Client: A lone tryptophan ends the chain of my target, the YhbY family RNA-binding protein from Methylomicrobium lacus. What would a nanobody need to bind this protein?

The target sequence is: MNSTDKKQLRAEAHSQKPVIMIGQAGLTPAVLAEIEIALDCHELLKVRIRAEREDRQRISQEIIASTGAELIQMIGQIAVLYRSNPEKRIKKEAPIKKSKPKPKPKPKPKPKKDFTNRW

The starting nanobody is: QVQLVESGGGSVQPGESLRLSCQASGRISGLLAMAWYRQAPGKQRELVARINLLGKPRYGDSAWGRFTISRDNTRNTVYLQMTSLNVEDTAVYYCNGRGLDDDNPYKLEKYWGRGTQVTVSS

Predicted complex (target, then binder):
Amino acid sequence: MNSTDKKQLRAEAHSQKPVIMIGQAGLTPAVLAEIEIALDCHELLKVRIRAEREDRQRISQEIIASTGAELIQMIGQIAVLYRSNPEKRIKKEAPIKKSKPKPKPKPKPKPKKDFTNRW
Amino acid sequence: QVQLVESGGGSVQPGESLRLSCQASGRISGLLAMAWYRQAPGKQRELVARINLLGKPRYGDSAWGRFTISRDNTRNTVYLQMTSLNVEDTAVYYCNGRGLDDDNPYKLEKYWGRGTQVTVSS
Repeated sequence: MNSTDKKQLRAEAHSQKPVIMIGQAGLTPAVLAEIEIALDCHELLKVRIRAEREDRQRISQEIIASTGAELIQMIGQIAVLYRSNPEKRIKKEAPIKKSKPKPKPKPKPKPKKDFTNRW
Repeated sequence: QVQLVESGGGSVQPGESLRLSCQASGRISGLLAMAWYRQAPGKQRELVARINLLGKPRYGDSAWGRFTISRDNTRNTVYLQMTSLNVEDTAVYYCNGRGLDDDNPYKLEKYWGRGTQVTVSS
């Protein structure tokens, strides 16, 4: 993404309110799932990270690594994230009835056991 | 700190399938995502597929509809199932991991395997 595109995204995000709040528990599996859904729906997303500066930096890096989103801007507690969703942009070329890749399977809520075994 | 070992590469004919495996070991508790990249001769390395802690996959353009990334948490292993292979899929496939450093949790680390060769020729 070039600098002109980032500047335009920052301007678009300026008037938006945060969609997702991250509290003292940090980036939990439930919060990560919310962020994934929101990025798929909106592509441009504000997240408030209610943490000290160093923890905000760590949490923002966790989000980027886990979601593949790009950090457009960080102002105080607000992280502005962008991730394109190709399924929303079905017109890269003339519409062709390509056999649809199966949309992502419905995400199952992950039990807490899966989170404690992080890999 | 994290070791990534790929397996499953080889030579196949167009239309055939292969399954690549990448096993992670070492300090894997800090891993946040694993991915497959590939590099064909004369081309830059490109993302093939990525999978995060929740098991959510994402695919690069070259893999869409033909490849499937999955994971087995009990074996700390990520797979790439490749189907309908063609000669353009010939490349070295690299396993990649991203996570936080244990000693500096504000530093995002990237880990790479040695790669496994996939050759598709008729």

Consultant: Every structure and binding effect here is computed rather than measured. Numbering runs sequentially along each chain, not by an antibody scheme. Each variant is compared with the parent sequence, the best design up to that point.

Client: What does L54I in CDR2 do?

Consultant: Predicted binding is stronger, so this becomes the parent sequence. The starting nanobody cannot be placed reliably on the target, whereas I54 rests against the target's helical P29, L32 and A33. Isoleucine branches nearer the backbone than leucine, which may suit this hydrophobic patch.

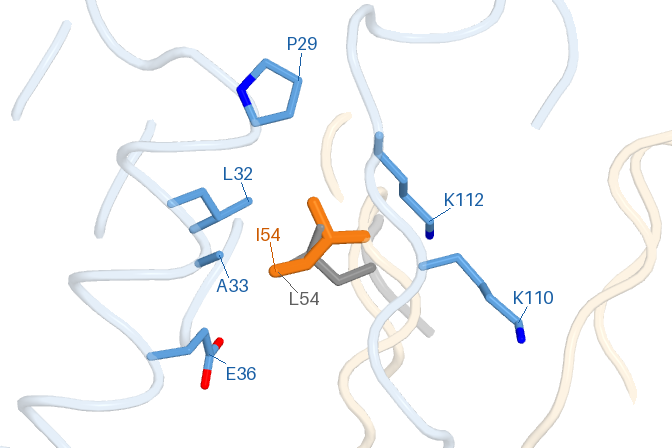
L54I is shown with the old side chain gray, the new one orange, and target residues, including P29, L32 and A33, blue. Only one of the repeated predictions is pictured each time, with dashes for its possible hydrogen bonds; the text goes by what most predictions agree on, which may be fewer bonds.

Client: And M34L in CDR1 with R58N in CDR2?

Consultant: Predicted affinity is much higher, and both substitutions are kept. Binder position 34 touches the terminal tryptophan, target W119, either way. The old arginine forms a salt bridge with target D40 but sits near the positive target R83. Asparagine hydrogen-bonds to R83 instead, plausibly relieving repulsion. Binder R50 and W64 also gain contact with target G68 and P86, respectively.

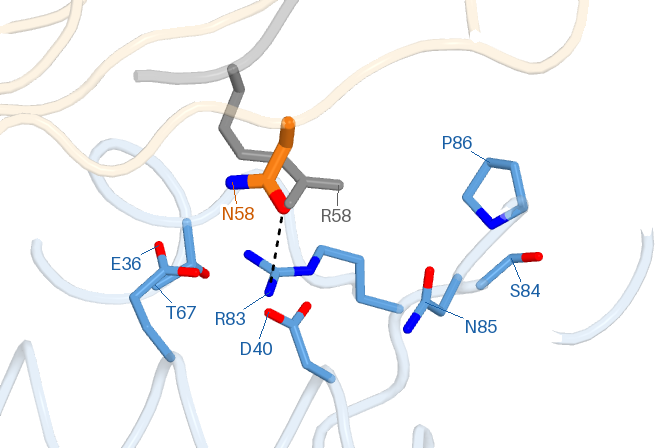
R58N is shown near target D40, R83 and S84.

Client: What about L32N, N52L and I54V together?

Consultant: Predicted binding is much weaker, with no reliable placement. In the parent sequence, binder L32 lies against target E62 and A65, while binder N52 hydrogen-bonds to target E36 and the S66 backbone. Leucine's side chain cannot make those bonds, and valine shortens position 54, but the three effects cannot be separated.

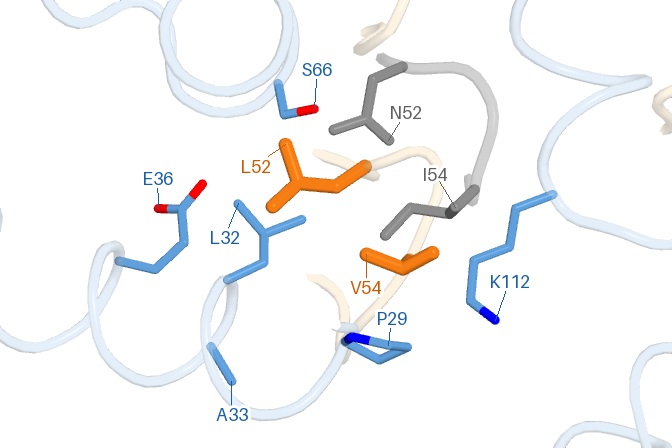
I54V and N52L appear with target P29, L32, A33, E36 and S66.

Client: How do L32I, P57E and Y106M fare?

Consultant: Predicted binding is essentially unchanged, so the parent sequence stays. Binder I32 still meets target E62 and A65, and binder E57 only grazes target K106. In CDR3, M106 retains the tyrosine's contacts with target E54 and R58 without its hydrogen bond to D55, suggesting that bond is dispensable.

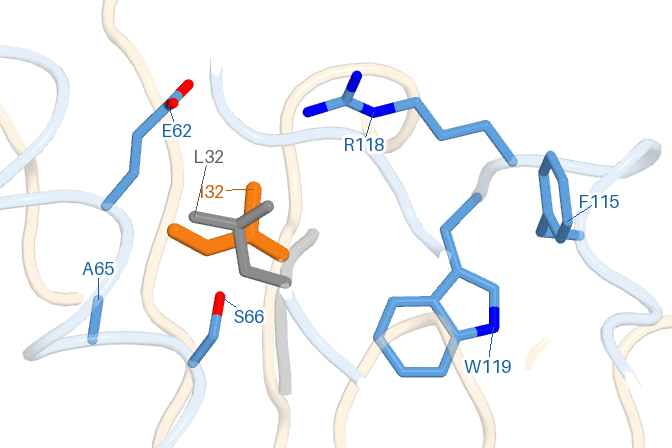
L32I is shown beside target E62, A65 and R118.

Client: What happens with L34W alone?

Consultant: Predicted affinity is about the same, and the substitution is not kept. The nanobody shifts, and its positions 31, 34 and 53 lose their hold on target W119. New contacts with target Q61, S66 and T67 may compensate.

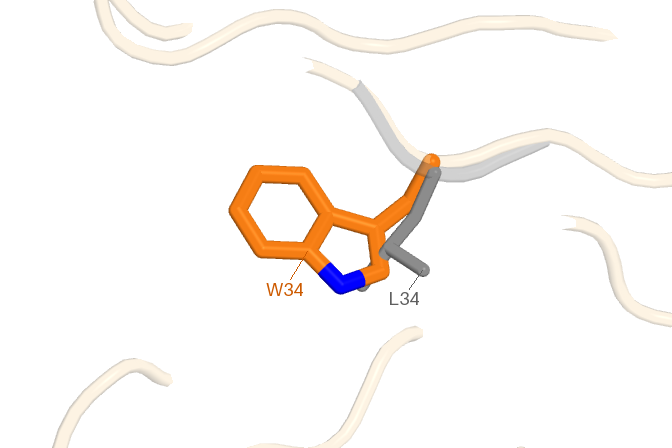
L34W is shown with the old binder laid onto the new pose and no target residue near enough to draw.

Client: And I54M?

Consultant: This variant is expected to be a much weaker binder. Methionine reaches target P29 and L32 but misses A33, and binder N52 loses its hydrogen bond and packing with target S66. Since leucine also trails isoleucine here, shape seems to matter beyond hydrophobicity.

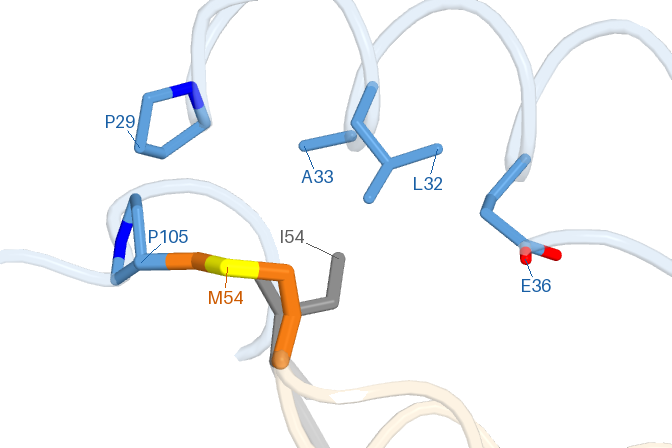
I54M appears with target P29, L32 and A33.

Client: What about N52I with R98S?

Consultant: Predicted binding is sharply reduced, and no dependable complex emerges. Isoleucine cannot supply asparagine's hydrogen bonds to target E36 and S66, and serine may be too short to reach target A65 as binder R98 does. Either could be responsible.

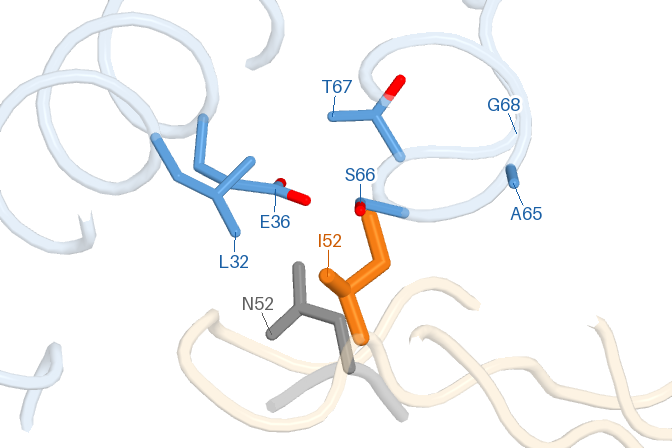
N52I is laid onto the earlier pose, near target E36, A65 and S66.

Client: What does L108W do in CDR3?

Consultant: It is far inferior by the score. Leucine sits against target Q61 and A65, whereas tryptophan meets target L27, R58, I59 and E62 in a shifted pose. Hydrogen bonds from binder L31 to target W119 and binder N52 to target S66 disappear, so accommodating the ring probably costs contacts elsewhere.

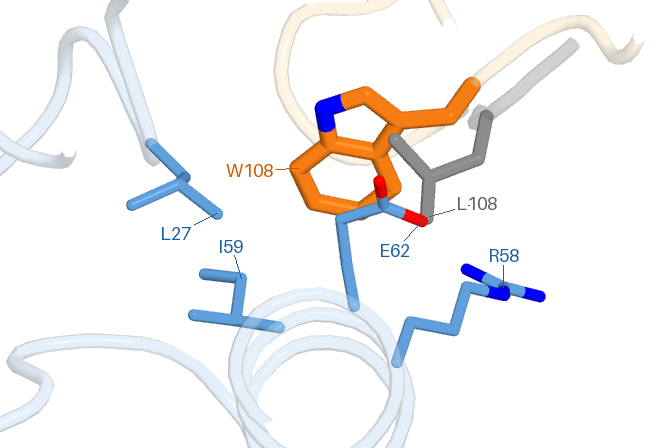
L108W is shown with target L27, R58, I59 and E62, the old binder laid onto the new pose.

Client: And the reversal N58R?

Consultant: Predicted binding is weaker. Arginine regains the salt bridge to target D40 but again brings positive charge beside target R83, losing the hydrogen bond there. Binder K56 also loses its salt bridge to target E36. This single substitution supports a contribution from asparagine itself to the earlier gain.

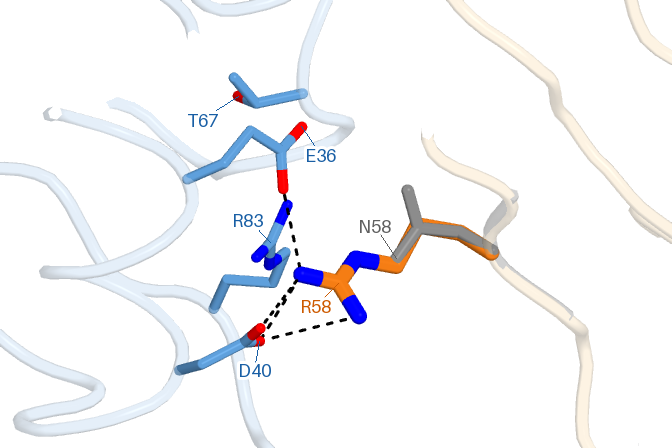
N58R is shown with target E36, D40 and R83, the old binder laid onto the new pose.

Client: How does L108I compare?

Consultant: Predicted binding is effectively unchanged, and leucine stays. Isoleucine touches the same target residues, Q61 and A65, so this helix surface appears to accept either branching pattern at this size.

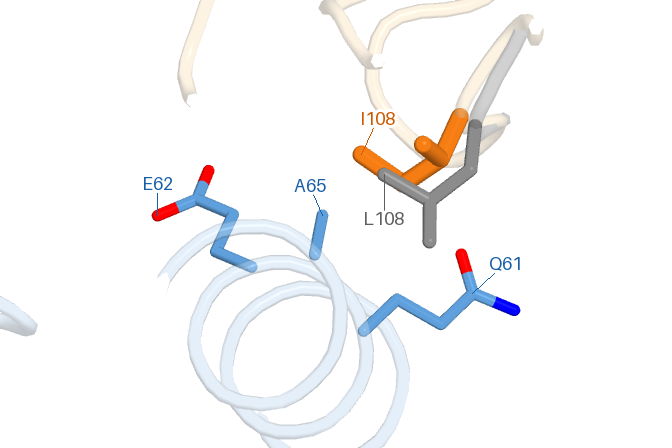
L108I appears beside target Q61, E62 and A65.

Client: What about L32F with Y59Q?

Consultant: Predicted affinity is much lower. Binder F32 keeps contact with target E62 but loses A65, while binder position 59 gives up a faint contact with target P86. Packing against target R58 and R83 also diminishes. The aromatic ring may fit poorly, though neither substitution is isolated.

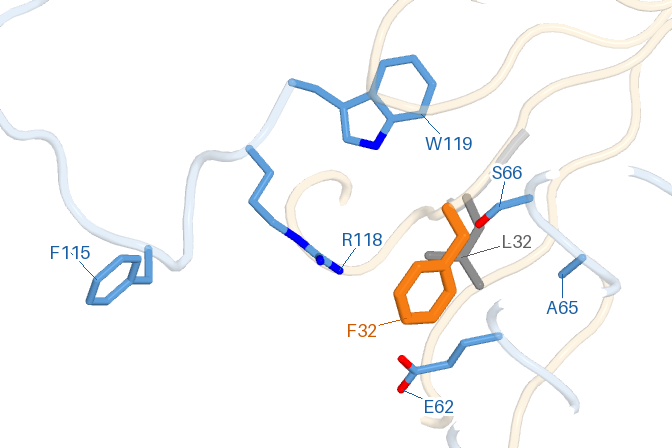
L32F is shown with target E62, A65 and R118.

Client: And R50T in CDR2?

Consultant: Much weaker binding is predicted, without a trustworthy pose. Binder R50 lies along target T67 and G68, and threonine is probably too short to span that gap.

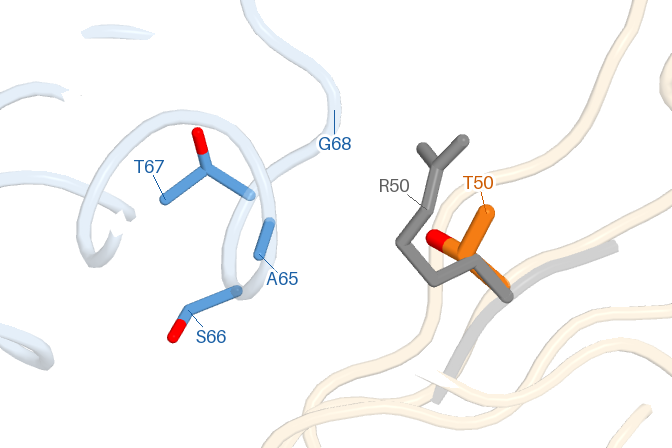
R50T is laid onto the earlier pose, near target T67 and G68.

Client: How do A33K and L34F fare together?

Consultant: Predicted binding is greatly reduced, and the nanobody's position becomes uncertain. Binder A33 just brushes target A65, S66 and W119, so there may be little room for a long, charged lysine. Tolerance of tryptophan at binder position 34 points toward A33K, but phenylalanine could also disturb the contact with target W119.

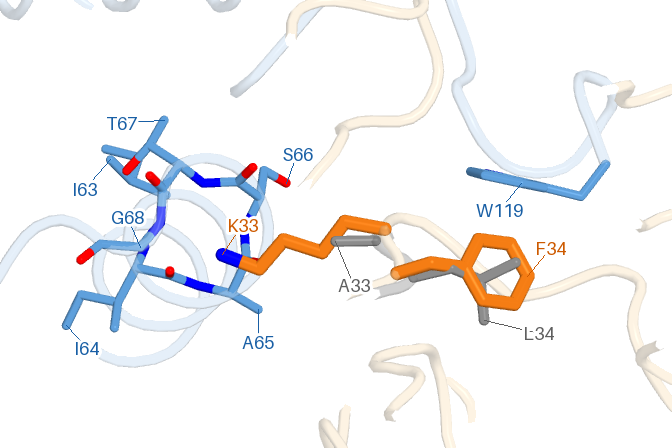
A33K and L34F are laid onto the earlier pose, near target A65, S66 and W119.

Client: What about L53T, P105N and Y106T?

Consultant: Predicted binding is improved, and all three are kept. Binder position 53 trades target F115 and W119 for R118. Binder N105 and T106 only skim the target, and the tyrosine's packing and hydrogen bond are gone, as is the bond from binder L31 to target W119. These contacts do not explain the gain, and no single substitution can take credit.

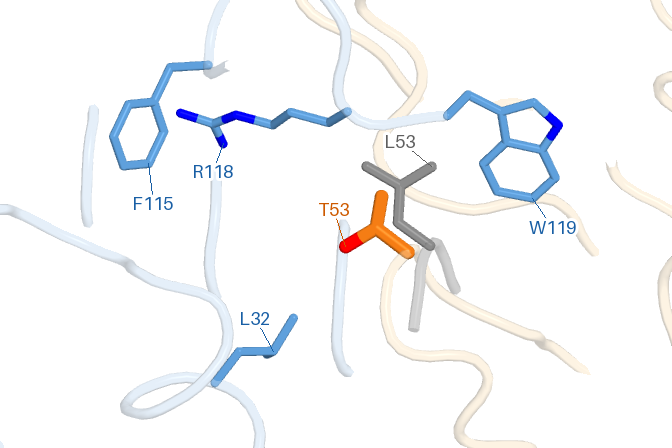
L53T appears with target F115, R118 and W119.

Client: And N52Y?

Consultant: This variant is expected to be a far weaker binder, with no convincing placement. Tyrosine is probably too large to reproduce asparagine's hydrogen bonds to target E36 and the S66 backbone. A need for those bonds would also fit the variants containing N52L and N52I.

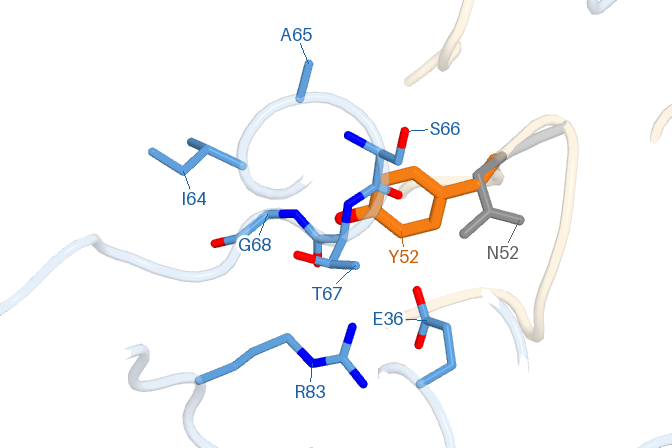
N52Y is laid onto the earlier pose, near target E36, S66 and T67.

Client: Which design is best overall?

Consultant: The one carrying M34L, L53T, I54 from L54I, R58N, P105N and Y106T. Its predicted binding is much stronger than the starting nanobody's, and its interface is modelled with confidence.

Its sequence is: QVQLVESGGGSVQPGESLRLSCQASGRISGLLALAWYRQAPGKQRELVARINTIGKPNYGDSAWGRFTISRDNTRNTVYLQMTSLNVEDTAVYYCNGRGLDDDNNTKLEKYWGRGTQVTVSS

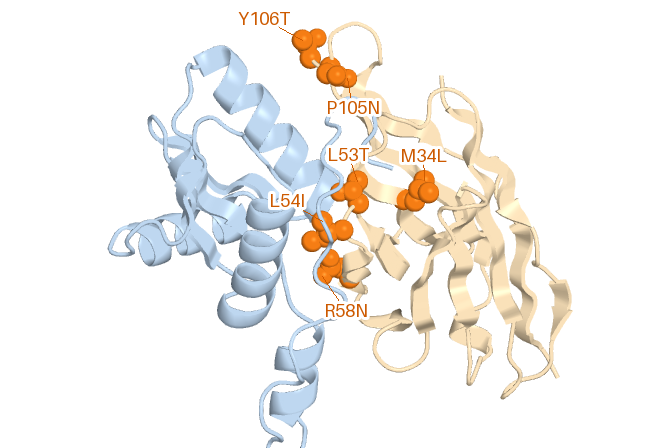
The final complex shows the target in pale blue and the binder in pale orange, with side chains that differ from the start as orange spheres.

Client: So what does this target want from a binder?

Consultant: The predictions favor an interface built around CDR2: isoleucine at 54 on target P29, L32 and A33, asparagine at 52 bonding to target E36 and S66, and a long arginine at 50 reaching target G68. Neutral N58 suits target R83, while binder K56 pairs with target E36 and D40.

Around that core, they favor medium aliphatic side chains at binder positions 32 and 108, against the helix bearing target A65. Binder L31, L34, R71 and V78 surround target W119, although position 34 tolerates some change, and position 106 needs no aromatic ring. They disfavor bulky or nonpolar replacements at binder position 52, methionine at 54, threonine at 50, arginine at 58 and tryptophan at 108, and, less certainly, phenylalanine at 32 and lysine at 33.